Scientist: The binder covers a mostly helical surface of adenosylcobinamide kinase from Eubacteriales, where small and nonpolar side chains lie among charged ones.

The target sequence is MRVFISGGAKNGKSGYAQRLAVVLAQGGKHYYVATMIPTDEEDRERIRRHVADRAGMGFETIECGTDILSCFDRAEADGTFLLDSVTALLQNAMFPKEKGYALDWEAADKCAADLAEFANRVANAVIVSDYLYADGETYDPDTECYRACLAGIDRMLAAQCDTVIEFSVGQKIIHKGGLPE

The starting minibinder, of 73 residues, is SKNDELFDFLESMSTDELKKALPILEPKFEKAKKALEAVKDSDDEDLKMRKKLRKWFLHIAAFWVKVLLYARQ

This is the structural model for those sequences.
């Protein structure tokens, strides 16, 4: 079963996604695919909180900030995957530190293709994305490009997944499919 | 928004129409890339911005065509 979860940050989405991945695993192997690459102390504190939140849940953590398909070198494809998050994975690909955070379209295209392949290969997964593209604000051109690419990838993954859930201010809305519970 | 309208237009296209769109969009993008490079040292910031936005629009359109094709596999 493949589940796509979208929503804004700090709305209970991450905790729900972790619990759902444990349920889908049914006592089998389950992997937390951590895509955030920390750039400051706020990022490192967020990582520490996420590690603490999932302690005792039986996740094997795979740090995979780029090249998402490489996570299969450290995992069984018939296991359960929690991809947290598509948002960070795309950001890392489109604005690589080694290129001075300059927009890299070739890396963005590859990221989208690799995410499509990831979603096709996994037997059980929870794929998490942050909802950044509909707040009504106008941003600089590079940020608008990122938001547009993320919106397209979100639509792709929602089409590939069996269940689609949106989180909004403590509410979850099932747009497609059902839950195992 | 303008992004939602473009995506909805592309989503209304058949798989065959989307496949035909990529070879049309890719040369236009390369032309836009060269046009931006040709003015990179200009003092006309509005000209540079117009070329950048044209390049950006063509990238987004091509990216969404690819994404829609992946979703239809």
């Amino acid at each position: 079963m493949r589940v796509f979860i979208s929503g804004g940050a700090k709305n209970g989405k991450s905790g729900y996604a972790q619990r759902l991945a444990v349920v889908l695993a049914q006592g089998g192997k389950h992997y937390y695919v951590a895509t955030m690459i920390p750039t400051d102390e706020e990022d490192r504190e967020r990582i520490r909180r996420h590690v603490a939140d999932r302690a005792g849940m039986g996740f094997e953590t795979i740090e995979c900030g780029t090249d998402i398909l490489s996570c299969f070198d450290r995992a069984e494809a018939d296991g359960t995957f929690l991809l947290d998050s598509v948002t960070a994975l795309l950001q890392n690909a489109m604005f690589p530190k080694e290129k001075g955070y300059a927009l890299d379209w070739e890396a963005a295209d590859k990221c989208a293709a690799d995410l499509a392949e990831f979603a096709n290969r996994v037997a059980n997964a929870v794929i998490v994305s942050d909802y950044l593209y509909a707040d009504g604000e106008t941003y600089d051109p590079d940020t608008e490009c990122y938001r547009a690419c993320l919106a397209g990838i979100d639509r792709m993954l929602a089409a590939q997944c069996d269940t689609v859930i949106e989180f909004s201010v403590g509410q979850k809305i099932i747009h497609k499919g059902g839950l195992p519970e | 928004s303008k992004n939602d309208e473009l995506f909805d237009f592309l989503e209304s296209m058949s798989t065959d129409e989307l496949k035909k769109a990529l070879p049309i969009l890719e040369p236009k993008f390369e032309k836009a890339k060269k046009a931006l490079e040709a003015v990179k040292d200009s003092d006309d910031e509005d000209l540079k911005m117009r070329k950048k936005l044209r390049k950006w629009f063509l990238h987004i359109a091509a990216f969404w065509v690819k994404v829609l094709l992946y979703a239809r596999q």

How do they meet?

Colleague: Binder helix 3 runs along that surface, while helix 1 meets the target's R155. All structures and outcomes here are computed predictions, untested by experiment.

Scientist: The binder's Y70 rests against target A112, A113, A116 and M156. What does Y70->I do?

Colleague: It scores below the start. Isoleucine retains only A113 and A116, probably lacking the ring's reach.

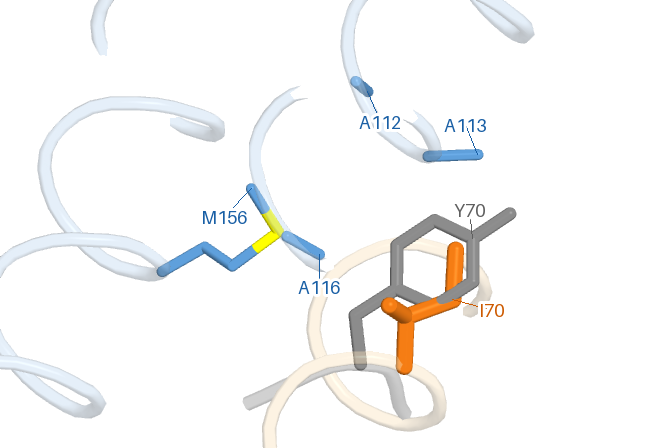
Y70->I near A112, A113, A116 and M156, with the old side chain gray, the new orange and target residues blue. Dashes in these pictures mark polar contacts in a single prediction; only those that persist from model to model count as bonds in the text.

Scientist: And F7->M in helix 1, where phenylalanine touches target R155?

Colleague: This candidate is predicted to bind far better and becomes the best design so far. Methionine settles on target A148, perhaps because a flexible chain fits this spot more easily.

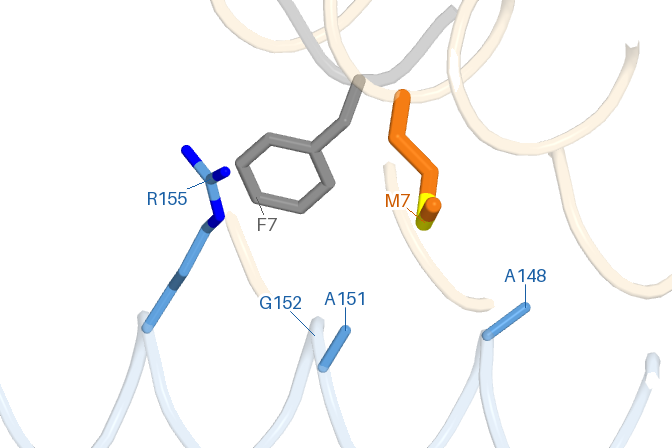
F7->M beside target A148, A151, G152 and R155.

Scientist: What about L53->I/F63->W/Y70->F? On the target, these positions touch P141, the patch around A108 and I153, and A116 and M156, respectively.

Colleague: It scores far below the best design so far. No reliable bound arrangement emerges, so contacts cannot explain why.

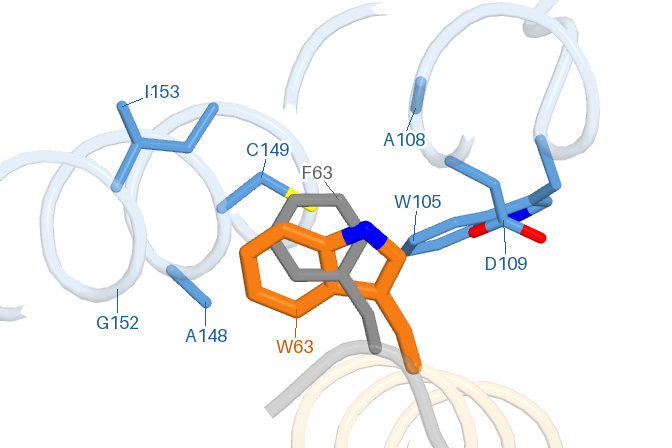
F63->W near target A108, D109, C149 and I153.

Scientist: Take M7->F/W64->F. M7 touches target A148; W64 hydrogen-bonds to A148's backbone and covers A151, G152 and R155.

Colleague: This is a much poorer predicted binder. F7 meets A151, G152 and R155, while F64 keeps G152 and R155 without the hydrogen bond. Giving up methionine plausibly contributes.

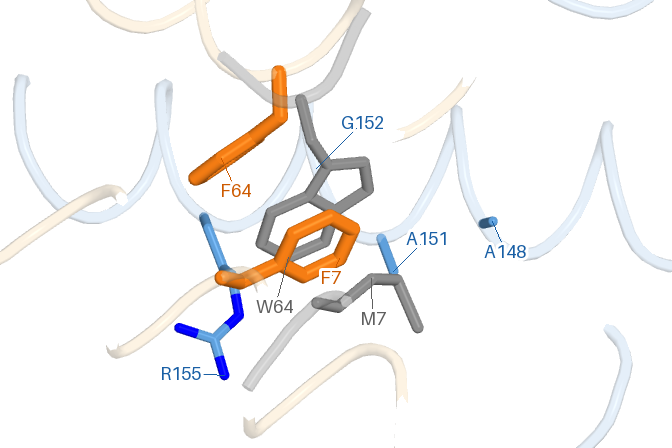
M7->F/W64->F beside target A148, A151, G152 and R155.

Scientist: And P23->E/W56->I/W64->F? Besides changing W64, it replaces P23, which has no stable target contact, and W56, which spans target L103, W105, P141, D142 and C145.

Colleague: Predicted binding is essentially unchanged, so the mutations aren't kept. E23 stays clear, I56 touches only C145, and F64 meets A148 and G152. Neither tryptophan seems indispensable.

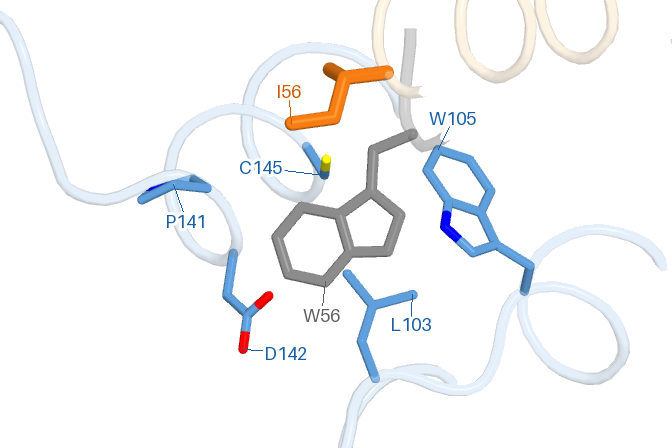
W56->I near target W105, P141 and C145.

Scientist: How does E11->Q/W64->E/Y70->L fare? E11 forms a salt bridge with target R155, W64 covers the area around G152, and Y70 touches A116 and M156.

Colleague: It is expected to reduce affinity sharply. Q11 and E64 merely graze the target, although L70 keeps those contacts, adds A112 and makes a backbone hydrogen bond to Q160. Placing glutamate over a nonpolar patch may be costly.

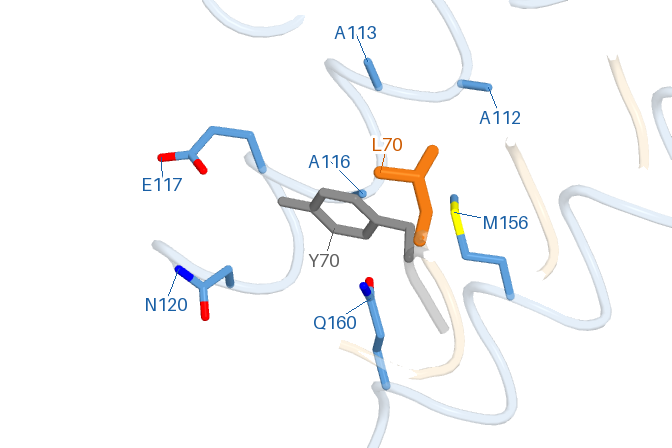
Y70->L near target A112, A116, M156 and Q160.

Scientist: Consider M7->F/K55->A/W56->V. M7 touches target A148, K55 has no lasting partner, and W56 spreads between target W105 and P141.

Colleague: It is superior by the score, and all three mutations carry forward. F7 meets R155, A55 meets W105, and V56 touches W105, P141 and C145. Binder F29 and K33 also reach W105, suggesting that smaller side chains let helix 2 approach, though no mutation is isolated.

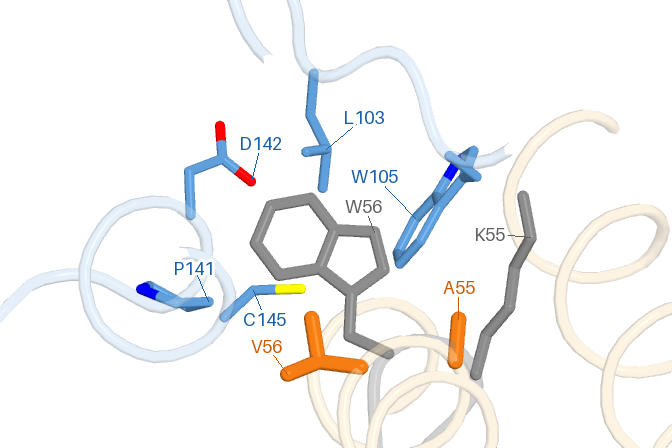
K55->A/W56->V beside target W105, P141 and C145.

Scientist: What of M49->F/V67->L/A71->W in helix 3? M49 touches target P141, V67 touches G152 and M156, and A71 also meets M156.

Colleague: It is predicted to bind far worse. F49 keeps P141, but L67 retains only G152 and W71 moves to A159. Binder Y70 loses M156 too, so the added bulk may lift this end of the helix.

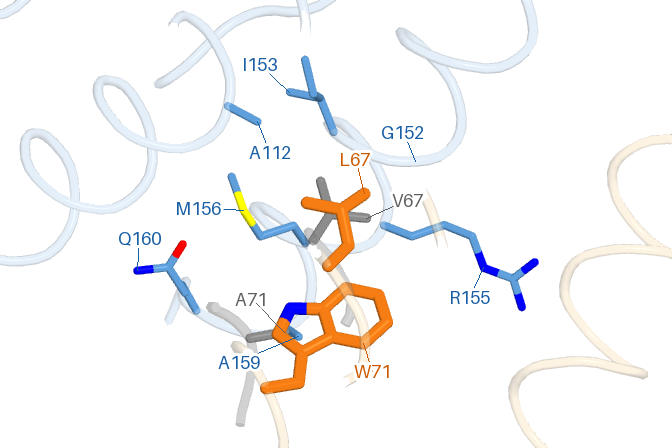
V67->L/A71->W near target G152, M156 and A159.

Scientist: And F7->W/L36->Q/V67->F? F7 lies against target R155, L36 skims W105, and V67 sits over G152 and M156.

Colleague: That is far inferior by the score. W7 and Q36 keep similar contacts, while F67 trades G152 for R155 and binder A71 loses M156. Position 67 may have little room.

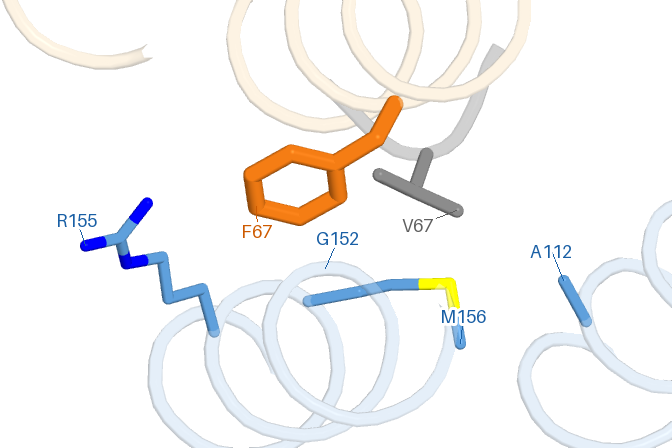
V67->F beside target G152, R155 and M156.

Scientist: What happens with F7->Y/W64->F? F7 touches target R155, while W64 touches A148 and hydrogen-bonds to its backbone.

Colleague: The pair is expected to enhance affinity, giving a new best design so far. Y7 keeps R155, F64 covers A148 and G152, and binder N3 gains A148. Snugger packing may outweigh the lost hydrogen bond, but neither mutation can take sole credit.

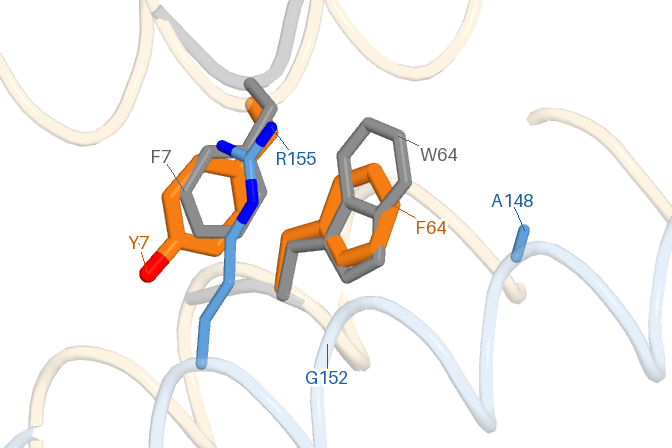
F7->Y/W64->F near target A148, G152 and R155.

Scientist: How about M49->F/F64->M/A71->W? Their present target partners are P141, the A148 and G152 pair, and M156, respectively.

Colleague: The candidate is a far poorer predicted binder. F49 keeps P141 and W71 adds A159, but M64 hardly reaches A148. Losing the flat ring or crowding position 71 could be responsible.

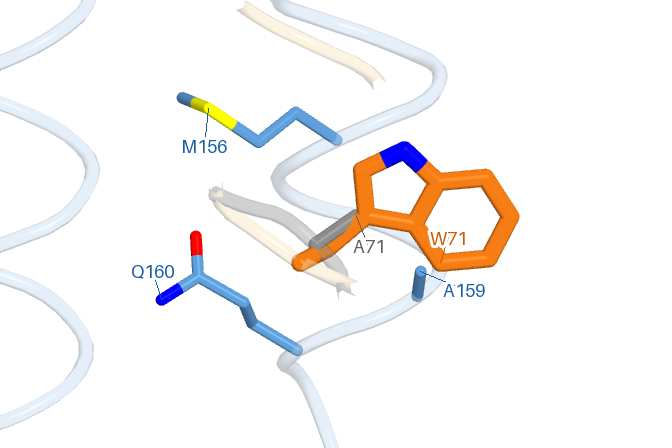
A71->W beside target M156, A159 and Q160.

Scientist: And F63->W alone? Phenylalanine sits among target A108, D109, A112, C149 and I153.

Colleague: Predicted affinity falls steeply. Tryptophan reaches target L90 and hydrogen-bonds to C149's backbone, but leaves D109, and binder H59 loses its hydrogen bond to W105's backbone. The larger ring probably disturbs the surrounding fit despite its new contacts.

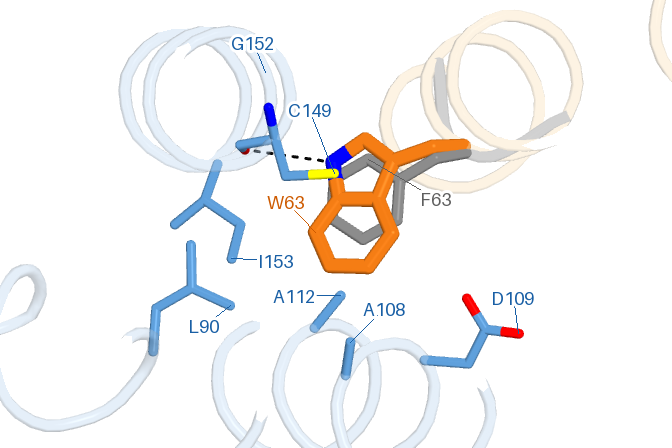
F63->W among target L90, A108, C149 and I153.

Scientist: What does Y7->D/K33->Y do? Y7 leans on target R155; K33 touches W105 and forms a salt bridge with E106.

Colleague: It scores below the best design so far. D7 gains a salt bridge to R155 as binder D4 loses its own, and Y33 keeps only W105. The new charge pair apparently cannot offset the losses.

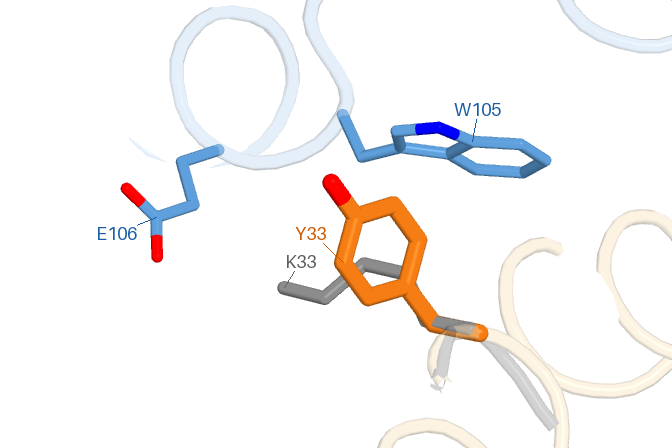
K33->Y beside target W105 and E106.

Scientist: Consider Y7->S/K52->V/F64->M. Y7 meets target R155, K52 touches P141 and pairs with D142, and F64 covers A148 and G152.

Colleague: It is predicted to bind worse. S7 hydrogen-bonds to R155, V52 keeps only P141, and M64 just brushes A148. Both the missing salt bridge and the thinner packing may matter.

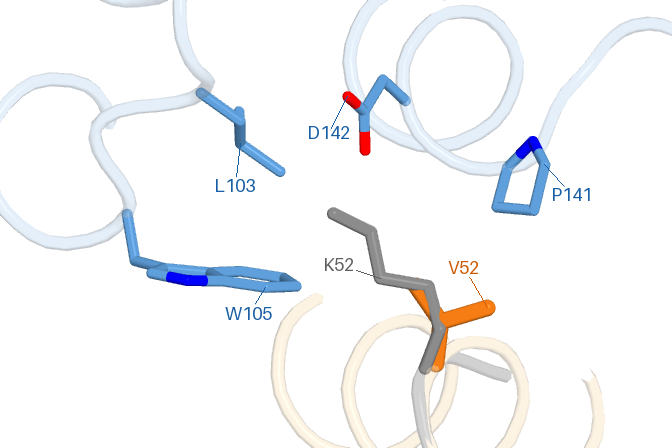
K52->V near target P141 and D142.

Scientist: And K33->G/L36->F/M49->A? K33 engages target W105 and E106, L36 grazes W105, and M49 touches P141.

Colleague: A large drop in affinity is expected. None of the replacements holds a target contact, while binder F29 loses W105 and L53 loses P141. This edge probably loosens, and glycine may also destabilize helix 2.

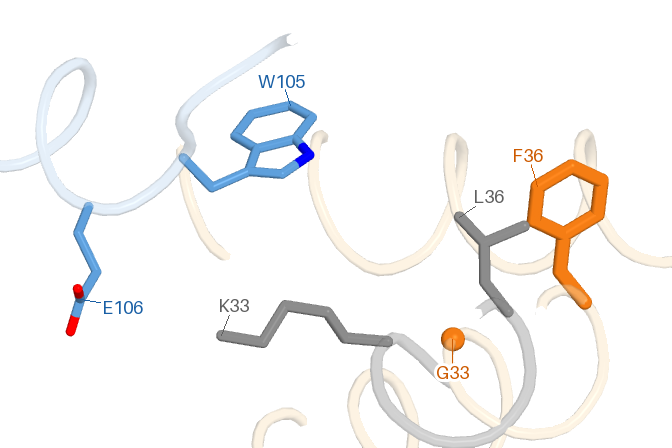
K33->G/L36->F near target W105 and E106.

Scientist: What about I60->L, where isoleucine rests on target C145 and A148?

Colleague: It scores about the same, so I60 stays. Leucine touches the same residues, suggesting that either aliphatic shape fits.

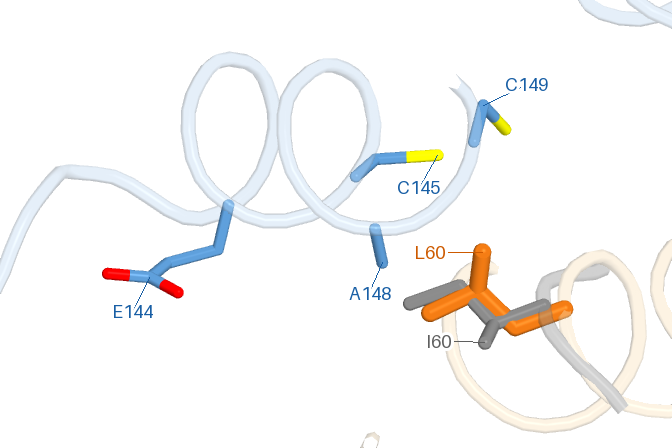
I60->L beside target C145 and A148.

Scientist: And M49->I/H59->G? M49 touches target P141; H59 touches W105 and C145 and hydrogen-bonds to D109 and W105's backbone.

Colleague: It is inferior by the score. I49 leaves P141, G59 scarcely meets W105, and binder K33 and A55 lose W105. Histidine may help organize this region, though the mutations aren't separated.

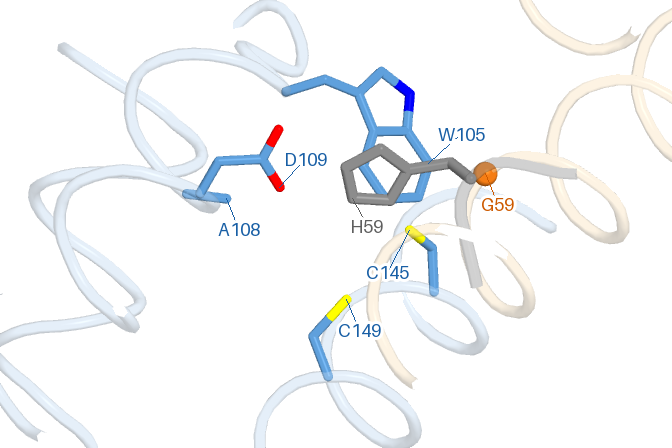
H59->G near target W105, D109 and C145.

Scientist: Which candidate ranks highest overall?

Colleague: The one carrying F7->Y/K55->A/W56->V/W64->F, which is predicted to bind far better than the start, with a confidently modelled interface.

Its sequence is SKNDELYDFLESMSTDELKKALPILEPKFEKAKKALEAVKDSDDEDLKMRKKLRAVFLHIAAFFVKVLLYARQ

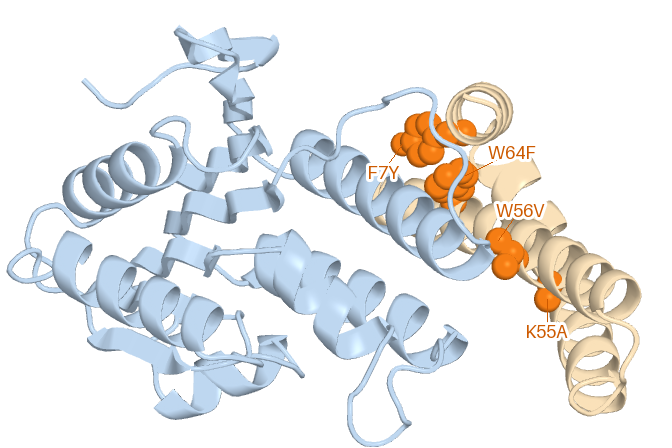
The final complex, with the target pale blue, the binder pale orange and side chains differing from the start as orange spheres.

Scientist: So what does this target want from a binder?

Colleague: The predictions favor a closely fitted nonpolar face on helix 3: phenylalanine at 63 and 64, isoleucine or leucine at 60, compact V67 and A71, and tyrosine at 70. Around target W105, they favor the small A55 and V56 together, hydrogen-bonding H59, and F29 and K33 from helix 2. Position 7 suits methionine or, alongside F64, tyrosine. At the rim, binder K33, K52 and K66 pair with target E106, D142 and D109, while acidic residues on helix 1 meet R155.

The predictions disfavor tryptophan at 63 and isoleucine at 70. Less certainly, because those mutations come in combinations, they disfavor extra bulk at 67 and 71, glutamate or methionine at 64, and glycine at 33 or 59.